# Design review: a minibinder against a bacterial DUF4160 domain-containing protein

Target, DUF4160 domain-containing protein: MKEWKIELPLELSKELEECCEMGPIIDDNELRFLTEEVVDRIKGLKIEIFSNEHPPPHFRVCYSGECNNFTIKDCEALNGNALSSYFRNIKKWHKKNKDLLISFWNKKRPEDCVVGEYRE

Starting binder: SSIEQFFKNARKYVQRLADKAYTPEAKKKILKIKKEVKEYEVKAFKEGISEKEVIKRLGKYLFRAQDIWLND

Folding the sequences together gives this model.
């Protein structure tokens, strides 16, 4: 199936990396940050906005060989538990950057893309 | 001691969350938790609270701070 995609500016990828460096979600019994370095360096995280022939577009996050796709509307994961340790980090980032995601897709869609602008 | 390191790591992490907070309101709430961790540290050493109980309580402080930060 044909996929049209755009890659987001490095600035946005770096912002998500910094958000994820605060670590995966812990519950009140998880003690990872007491026994380890407070923050792991997160590098090489990639974010794309993409669509196949069926709207709507989604965004994709890839890190360390693991990828998941997320809805633009409410940041719901579409590909199981890949990156599940970071789902809340990605959701926080998405809340801040949702309008930019929409703006980039609407402005930068490939010329041959059959999927139009994203509207809510 | 390991307990001293656990408190140091907890305070450092909570401070980093505060430094990266998006709003002044979230930053203020997170810094209040840092103060609570410091107060608990004083109590824990004064009363000889066990390592197991310290770890459990610190986890709750860290979760509260992280939750505020993630919802910010």
């Amino acid at each position: 199936m044909k996929e049209w995609k755009i890659e987001l500016p490095l600035e946005l990828s770096k912002e998500l990396e910094e958000c994820c460096e605060m670590g995966p979600i812990i519950d009140d019994n998880e003690l990872r940050f007491l026994t380890e370095e407070v923050v792991d360096r997160i590098k090489g995280l990639k974010i794309e906005i993409f669509s196949n022939e069926h709207p709507p577009p989604h965004f994709r996050v890839c890190y360390s060989g693991e990828c998941n796709n997320f809805t633009i509307k409410d940041c719901e994961a579409l590909n199981g538990n890949a990156l599940s340790s970071y789902f809340r980090n990605i959701k926080k980032w998405h809340k801040k950057n949702k309008d930019l995601l929409i703006s980039f897709w609407n402005k930068k869609r490939p010329e041959d893309c059959v999927v139009g602008e994203y509207r809510e | 001691s390991s307990i001293e390191q656990f408190f140091k790591n907890a305070r450092k992490y909570v401070q980093r969350l505060a430094d990266k907070a998006y709003t002044p309101e979230a930053k203020k709430k997170i810094l209040k938790i840092k103060k609570e961790v410091k107060e608990y540290e004083v109590k824990a050493f004064k009363e000889g609270i066990s390592e197991k109980e310290v770890i459990k309580r610190l986890g709750k402080y860290l979760f509260r701070a992280q939750d505020i930060w993630l919802n910010d």

All structures and effects on binding described here were computed predictions, not measurements.

## 1. Phenylalanine 63 to arginine, tryptophan 69 to phenylalanine

Next to the starting baseline, the candidate with both substitutions was predicted to bind worse. Binder Phe63 had rested on target Ile26, and binder Trp69 against target Cys19, Met22 and Lys92. Lost nonpolar contact may have been responsible, but the candidate could not be placed reliably, and the two effects were inseparable.

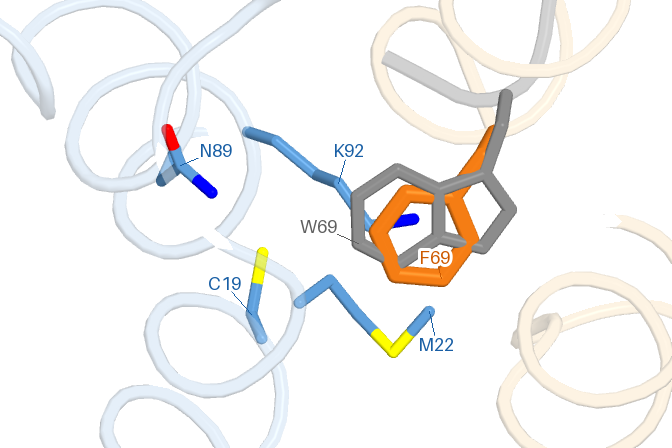
Tryptophan 69 to phenylalanine, with the old side chain gray, the new one orange, and target Cys19, Met22, Asn89 and Lys92 blue. In every panel, a dashed line is a polar contact in that particular model; some don't hold up in repeat predictions, and the text doesn't count them.

## 2. Leucine 62 to tryptophan, glutamine 66 to histidine

With both substitutions applied, predicted binding was greatly reduced. Binder Leu62 had touched target Ile26 and Leu34, while binder Gln66 had hydrogen-bonded to the target backbone at Pro24 and Ile26. No dependable arrangement emerged, leaving crowding or lost hydrogen bonds as possible causes.

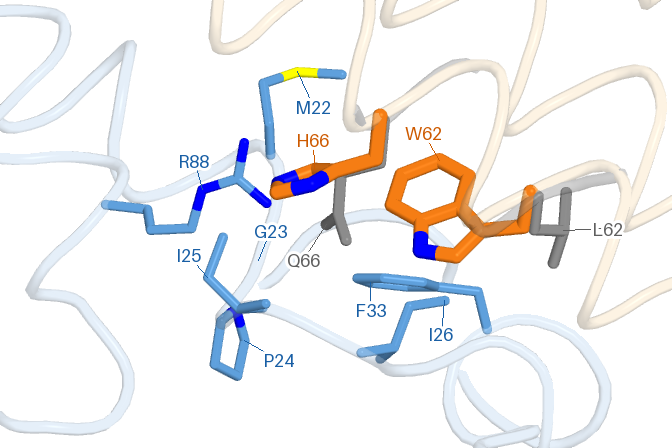
Leucine 62 to tryptophan and glutamine 66 to histidine, overlaid on the baseline pose near target Pro24, Ile25, Ile26 and Phe33.

## 3. Phenylalanine 6 to isoleucine, tyrosine 13 to leucine

This candidate showed sharply reduced binding in the prediction. On the binder's first helix, Phe6 had covered target Leu34 and Thr35, while Tyr13 had met target Met22 and Phe33 and hydrogen-bonded to the Met22 backbone. Placement became uncertain, suggesting that at least one aromatic side chain mattered.

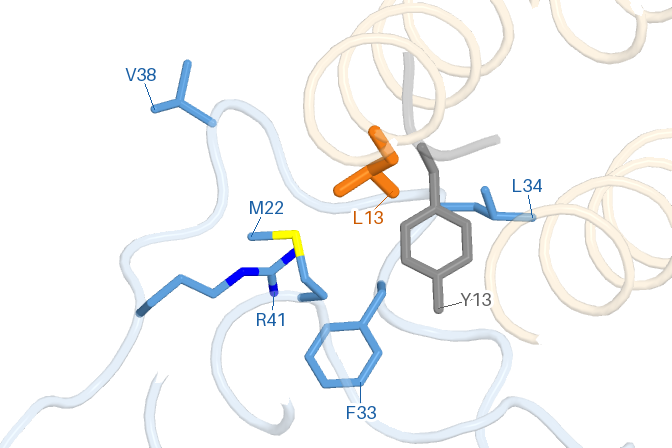
Tyrosine 13 to leucine, near target Met22, Phe33 and Leu34.

## 4. Glutamine 66 to tyrosine

As modelled, glutamine 66 to tyrosine appeared to boost binding, and it entered the baseline. This third-helix position gave up its hydrogen bonds to the target backbone, but the ring lay along target Met22, Gly23, Pro24 and Ile25, and the tyrosine hydrogen-bonded to target Asn89. A broad ring with a polar tip plausibly suited this largely nonpolar stretch. Binder Lys60 also gained a salt bridge to target Asp28, and binder Phe63 reached target Ile25.

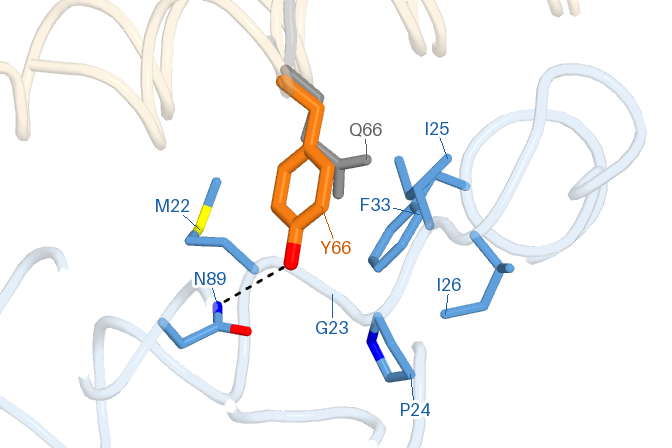
Glutamine 66 to tyrosine, beside target Met22 through Ile26 and Asn89.

## 5. Glycine 59 to asparagine, tryptophan 69 to phenylalanine

Under these substitutions, predicted affinity went down. Binder Gly59 had only grazed target Asp28 and Leu34, whereas Asn59 met target Leu31 and Arg32 and hydrogen-bonded to the latter's backbone. However, the binder sat differently, and its Phe69 held none of tryptophan's contacts. The gains apparently did not offset the losses, though neither substitution could be blamed alone.

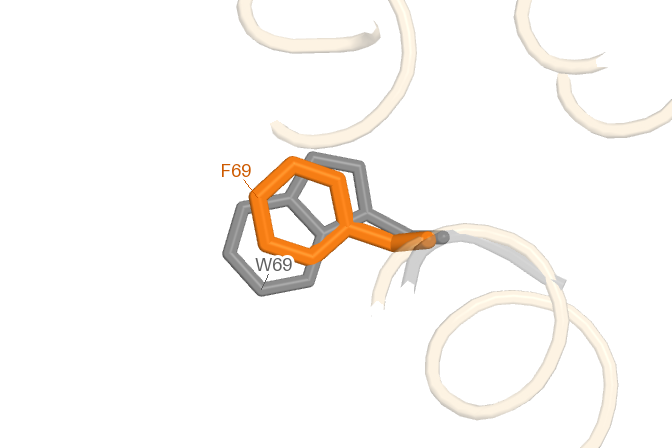
Tryptophan 69 to phenylalanine, with the baseline binder overlaid on the new pose and no target residue near enough to draw.

## 6. Proline 24 to glutamate, asparagine 71 to aspartate

Carrying both substitutions, the candidate was expected to be a stronger binder, and it became the baseline. Binder position 24, on the second helix, had no stable target contact before or after. Binder position 71 exchanged a hydrogen bond with target Arg88 for a salt bridge, while binder Lys60 lost its bridge to target Asp28. The new charge pair was the likelier explanation, but Glu24 may have contributed.

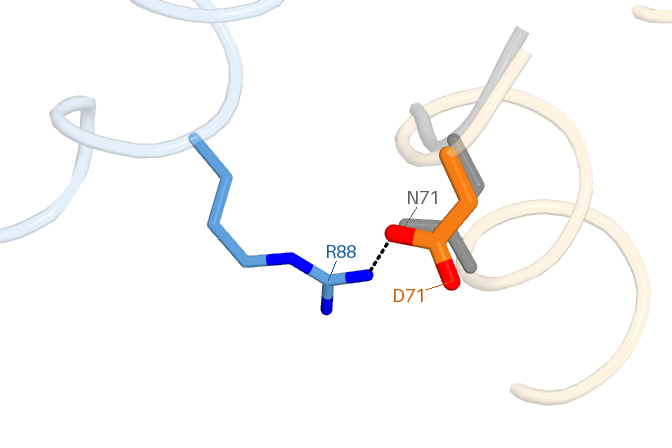
Asparagine 71 to aspartate, beside target Arg88.

## 7. Aspartate 72 to glutamate

Compared with the baseline, the aspartate 72 to glutamate candidate was predicted to bind better and was carried forward. The binder's terminal aspartate had made a backbone hydrogen bond to target Lys92. Glutamate formed a salt bridge with that lysine and a backbone hydrogen bond to target Lys95. Its extra methylene probably brought the same charge within reach.

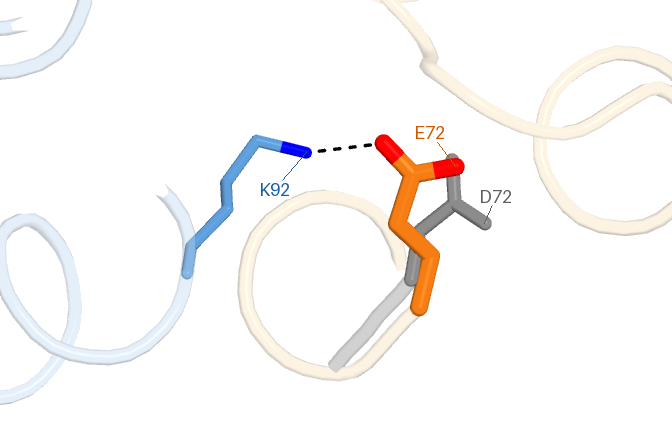
Aspartate 72 to glutamate, beside target Lys92.

## 8. Tryptophan 69 to phenylalanine

With tryptophan 69 to phenylalanine applied alone, modelled binding was reduced. Phenylalanine kept the contacts with target Cys19, Met22 and Lys92, including the backbone hydrogen bond. Elsewhere, binder Ile55 lost target Leu31, and binder Lys60 and Phe63 no longer rested against target Asp28. The smaller ring may have altered how the third helix was seated.

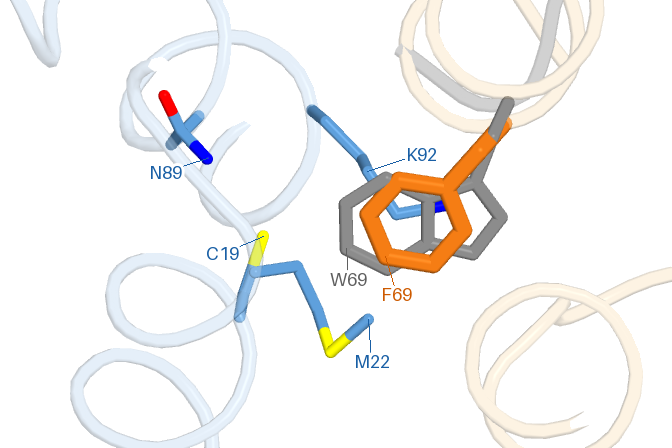
Tryptophan 69 to phenylalanine, among target Cys19, Met22, Asn89 and Lys92.

## 9. Leucine 70 to tyrosine

The leucine 70 to tyrosine candidate showed much weaker predicted binding. Binder Leu70 had nestled against target Arg88 and Asn89. Tyrosine may have been too bulky there, although the complex was too uncertain to confirm this.

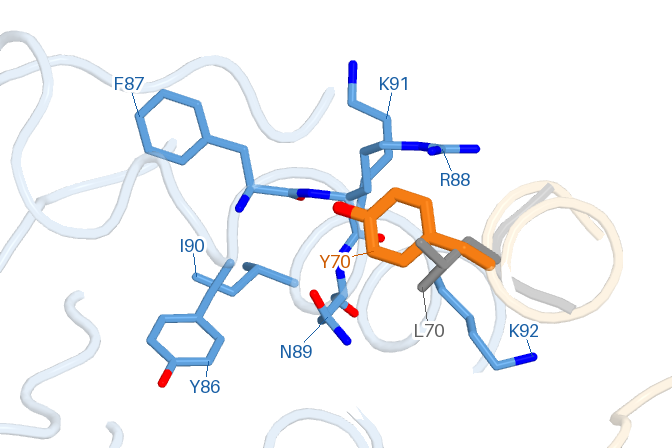
Leucine 70 to tyrosine, overlaid on the baseline pose near target Tyr86 through Lys92.

## 10. Aspartate 71 to alanine

In the prediction, aspartate 71 to alanine appeared to compromise binding severely. Alanine lost the salt bridge to target Arg88 and found no lasting partner. Binder Phe63 also lost contact with target Asp27 and Asp28, as did binder Lys60 with Asp28. This single substitution supported a role for the acidic side chain in candidate 6.

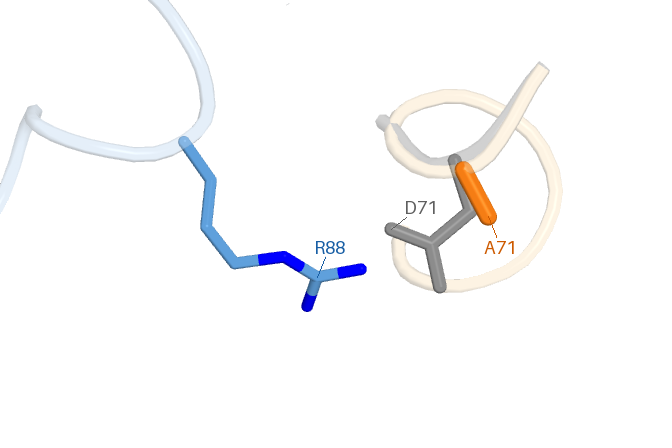
Aspartate 71 to alanine, beside target Arg88.

## 11. Glutamate 72 to glutamine

Under glutamate 72 to glutamine, computed affinity fell steeply, and the binder had no trustworthy placement. Glutamine is similar in size but neutral, which pointed to the salt bridge with target Lys92 as the important feature.

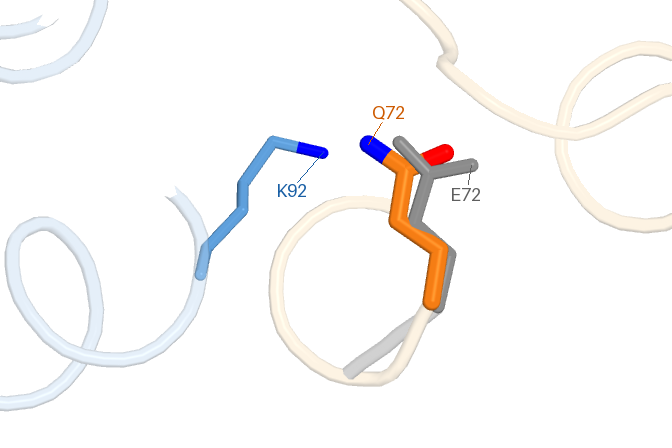
Glutamate 72 to glutamine, overlaid on the baseline pose beside target Lys92.

## 12. Phenylalanine 63 to lysine

Carrying phenylalanine 63 to lysine, the candidate was expected to be a weaker binder than the baseline. The ring had spanned target Ile25 through Asp28. Lysine retained only Ile25 and Asp27 and brought positive charge near target Arg88, so reduced packing and repulsion probably both contributed.

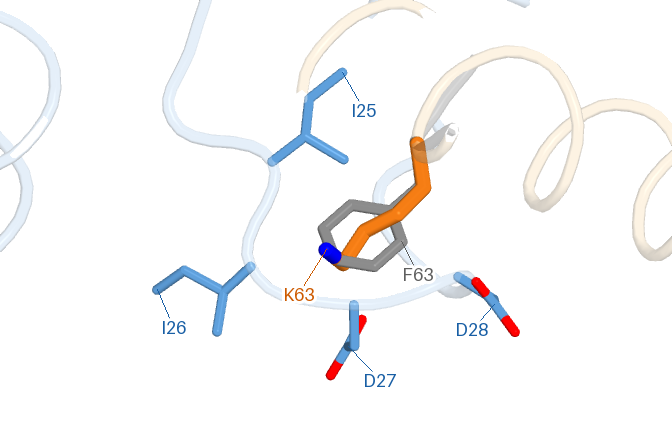
Phenylalanine 63 to lysine, along target Ile25, Ile26, Asp27 and Asp28.

## 13. Phenylalanine 6 to asparagine

Next to the baseline, the phenylalanine 6 to asparagine candidate was predicted to bind worse. Asparagine left target Leu34 and Thr35 and merely brushed Leu31. Binder Tyr13 stopped packing against target Met22, Ile25 and Phe33, although it and binder Phe63 picked up target Pro24. A small polar residue seemed unable to anchor the first helix as the ring had.

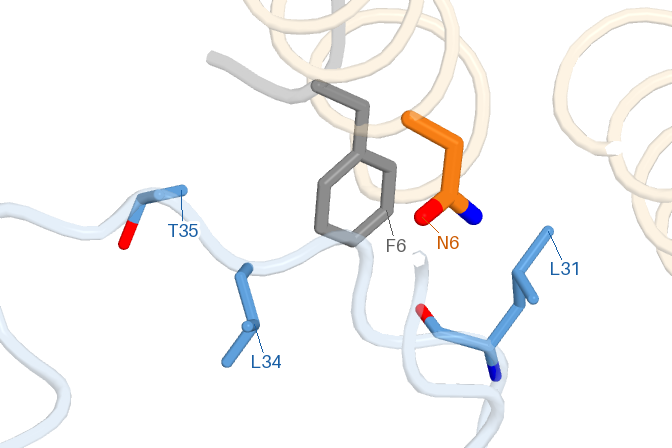
Phenylalanine 6 to asparagine, near target Leu31, Leu34 and Thr35.

## 14. Arginine 16 to tyrosine

With arginine 16 to tyrosine applied, predicted binding was greatly reduced. Tyrosine kept the contact with target Met22 and removed a like charge near target Arg41, so local contacts did not explain the result. The binder shifted, however: its Phe6 lost target Thr35, and its Asn9 lost both packing and a hydrogen bond with target Leu34. New contacts with target Pro24 and Phe33 apparently did not compensate.

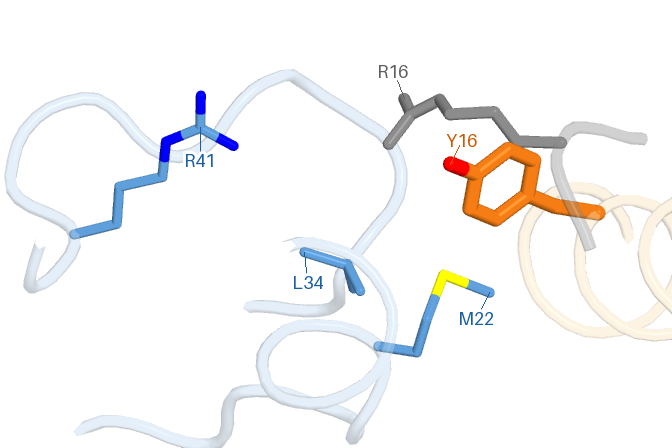
Arginine 16 to tyrosine, near target Met22, Leu34 and Arg41.

## 15. Tyrosine 13 to glutamine

The tyrosine 13 to glutamine candidate showed reduced binding as modelled. Tyrosine had lain against target Met22, Ile25 and Phe33 and hydrogen-bonded to the Met22 backbone, whereas glutamine only skimmed target Phe33 and Leu34. Third-helix contacts with target Asp27 and Asp28 also lapsed. Polarity without the ring seemed insufficient for this hydrophobic patch.

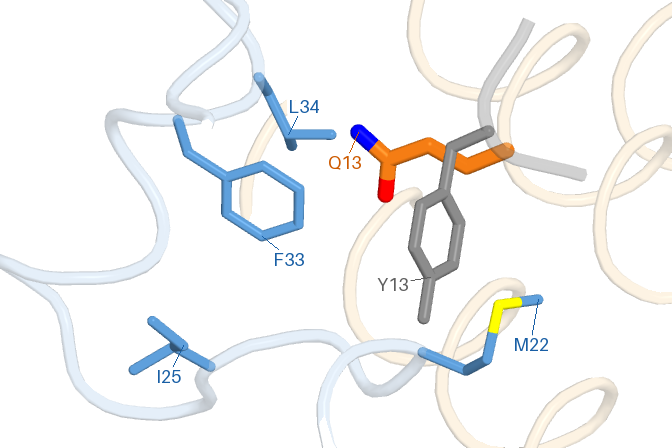
Tyrosine 13 to glutamine, among target Met22, Ile25, Phe33 and Leu34.

## 16. Leucine 70 to asparagine

As computed, leucine 70 to asparagine appeared to compromise binding badly, leaving no well-defined complex. Asparagine is close to leucine in size, which suggested that packing against target Arg88 and Asn89 depended on a nonpolar side chain.

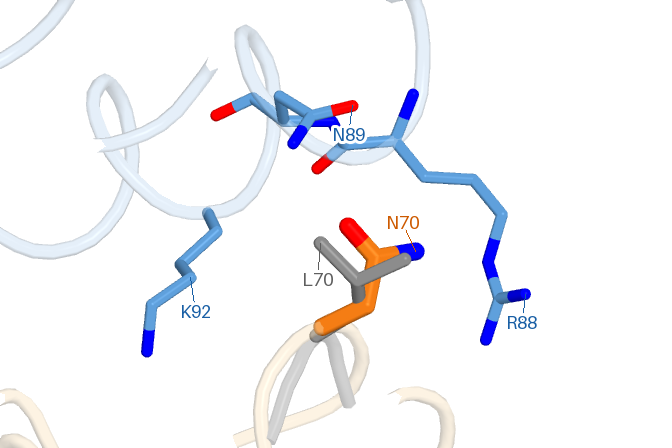
Leucine 70 to asparagine, overlaid on the baseline pose near target Arg88, Asn89 and Lys92.

## 17. Tryptophan 69 to leucine

Under tryptophan 69 to leucine, predicted affinity dropped sharply, and the binder could not be positioned with confidence. Leucine fared worse than phenylalanine had, consistent with target Cys19, Met22 and Lys92 favoring a broad aromatic surface.

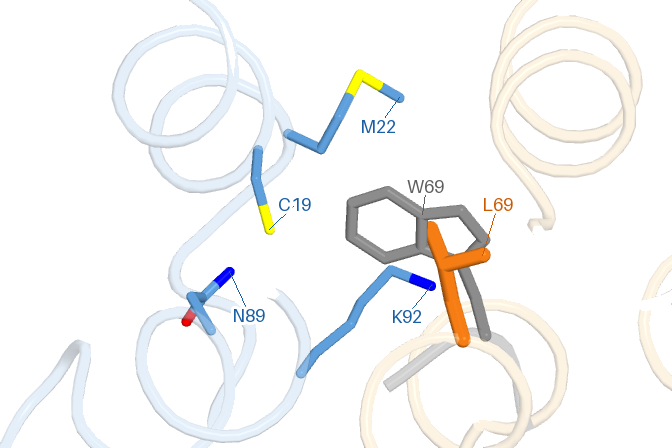
Tryptophan 69 to leucine, overlaid on the baseline pose near target Cys19, Met22, Asn89 and Lys92.

## The final design

Candidate 7 was the best overall, with a confidently modelled interface and far better predicted binding than the start. It carried proline 24 to glutamate, glutamine 66 to tyrosine, asparagine 71 to aspartate and aspartate 72 to glutamate.

Final binder: SSIEQFFKNARKYVQRLADKAYTEEAKKKILKIKKEVKEYEVKAFKEGISEKEVIKRLGKYLFRAYDIWLDE

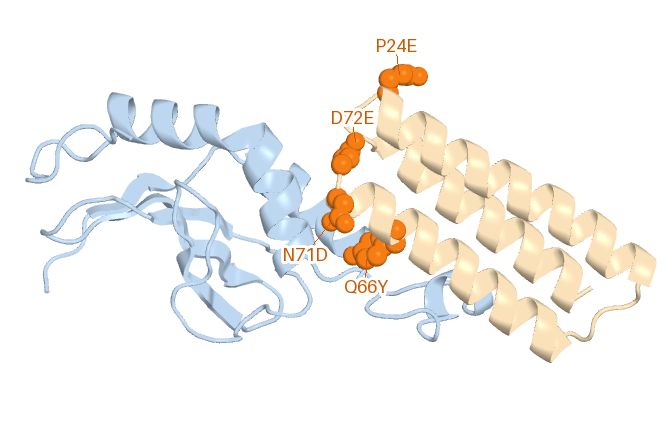
The final complex, with the target pale blue, the binder pale orange and side chains that differ from the start as orange spheres.

## What this target wanted from a binder

The predictions favored aromatic side chains over the target's nonpolar surface. On the binder's first helix, Phe6 covered target Leu34, and Tyr13 covered target Met22 and Phe33. On its third helix, Phe63 and Tyr66 lined the target loop around Ile25, and Trp69 met target Cys19 and Met22. Both tyrosines added hydrogen bonds.

They also favored an acidic binder C-terminus, with Asp67 and Asp71 facing target Arg88, and Glu72 long enough to reach target Lys92. Binder position 70 did best with medium-sized, nonpolar leucine.

The predictions disfavored shrinking or removing the binder's interface rings, neutralizing position 71 or 72, placing positive charge at 63, and putting a bulkier or polar residue at 70. They also preferred arginine to tyrosine at binder position 16, despite the like charge of nearby target Arg41.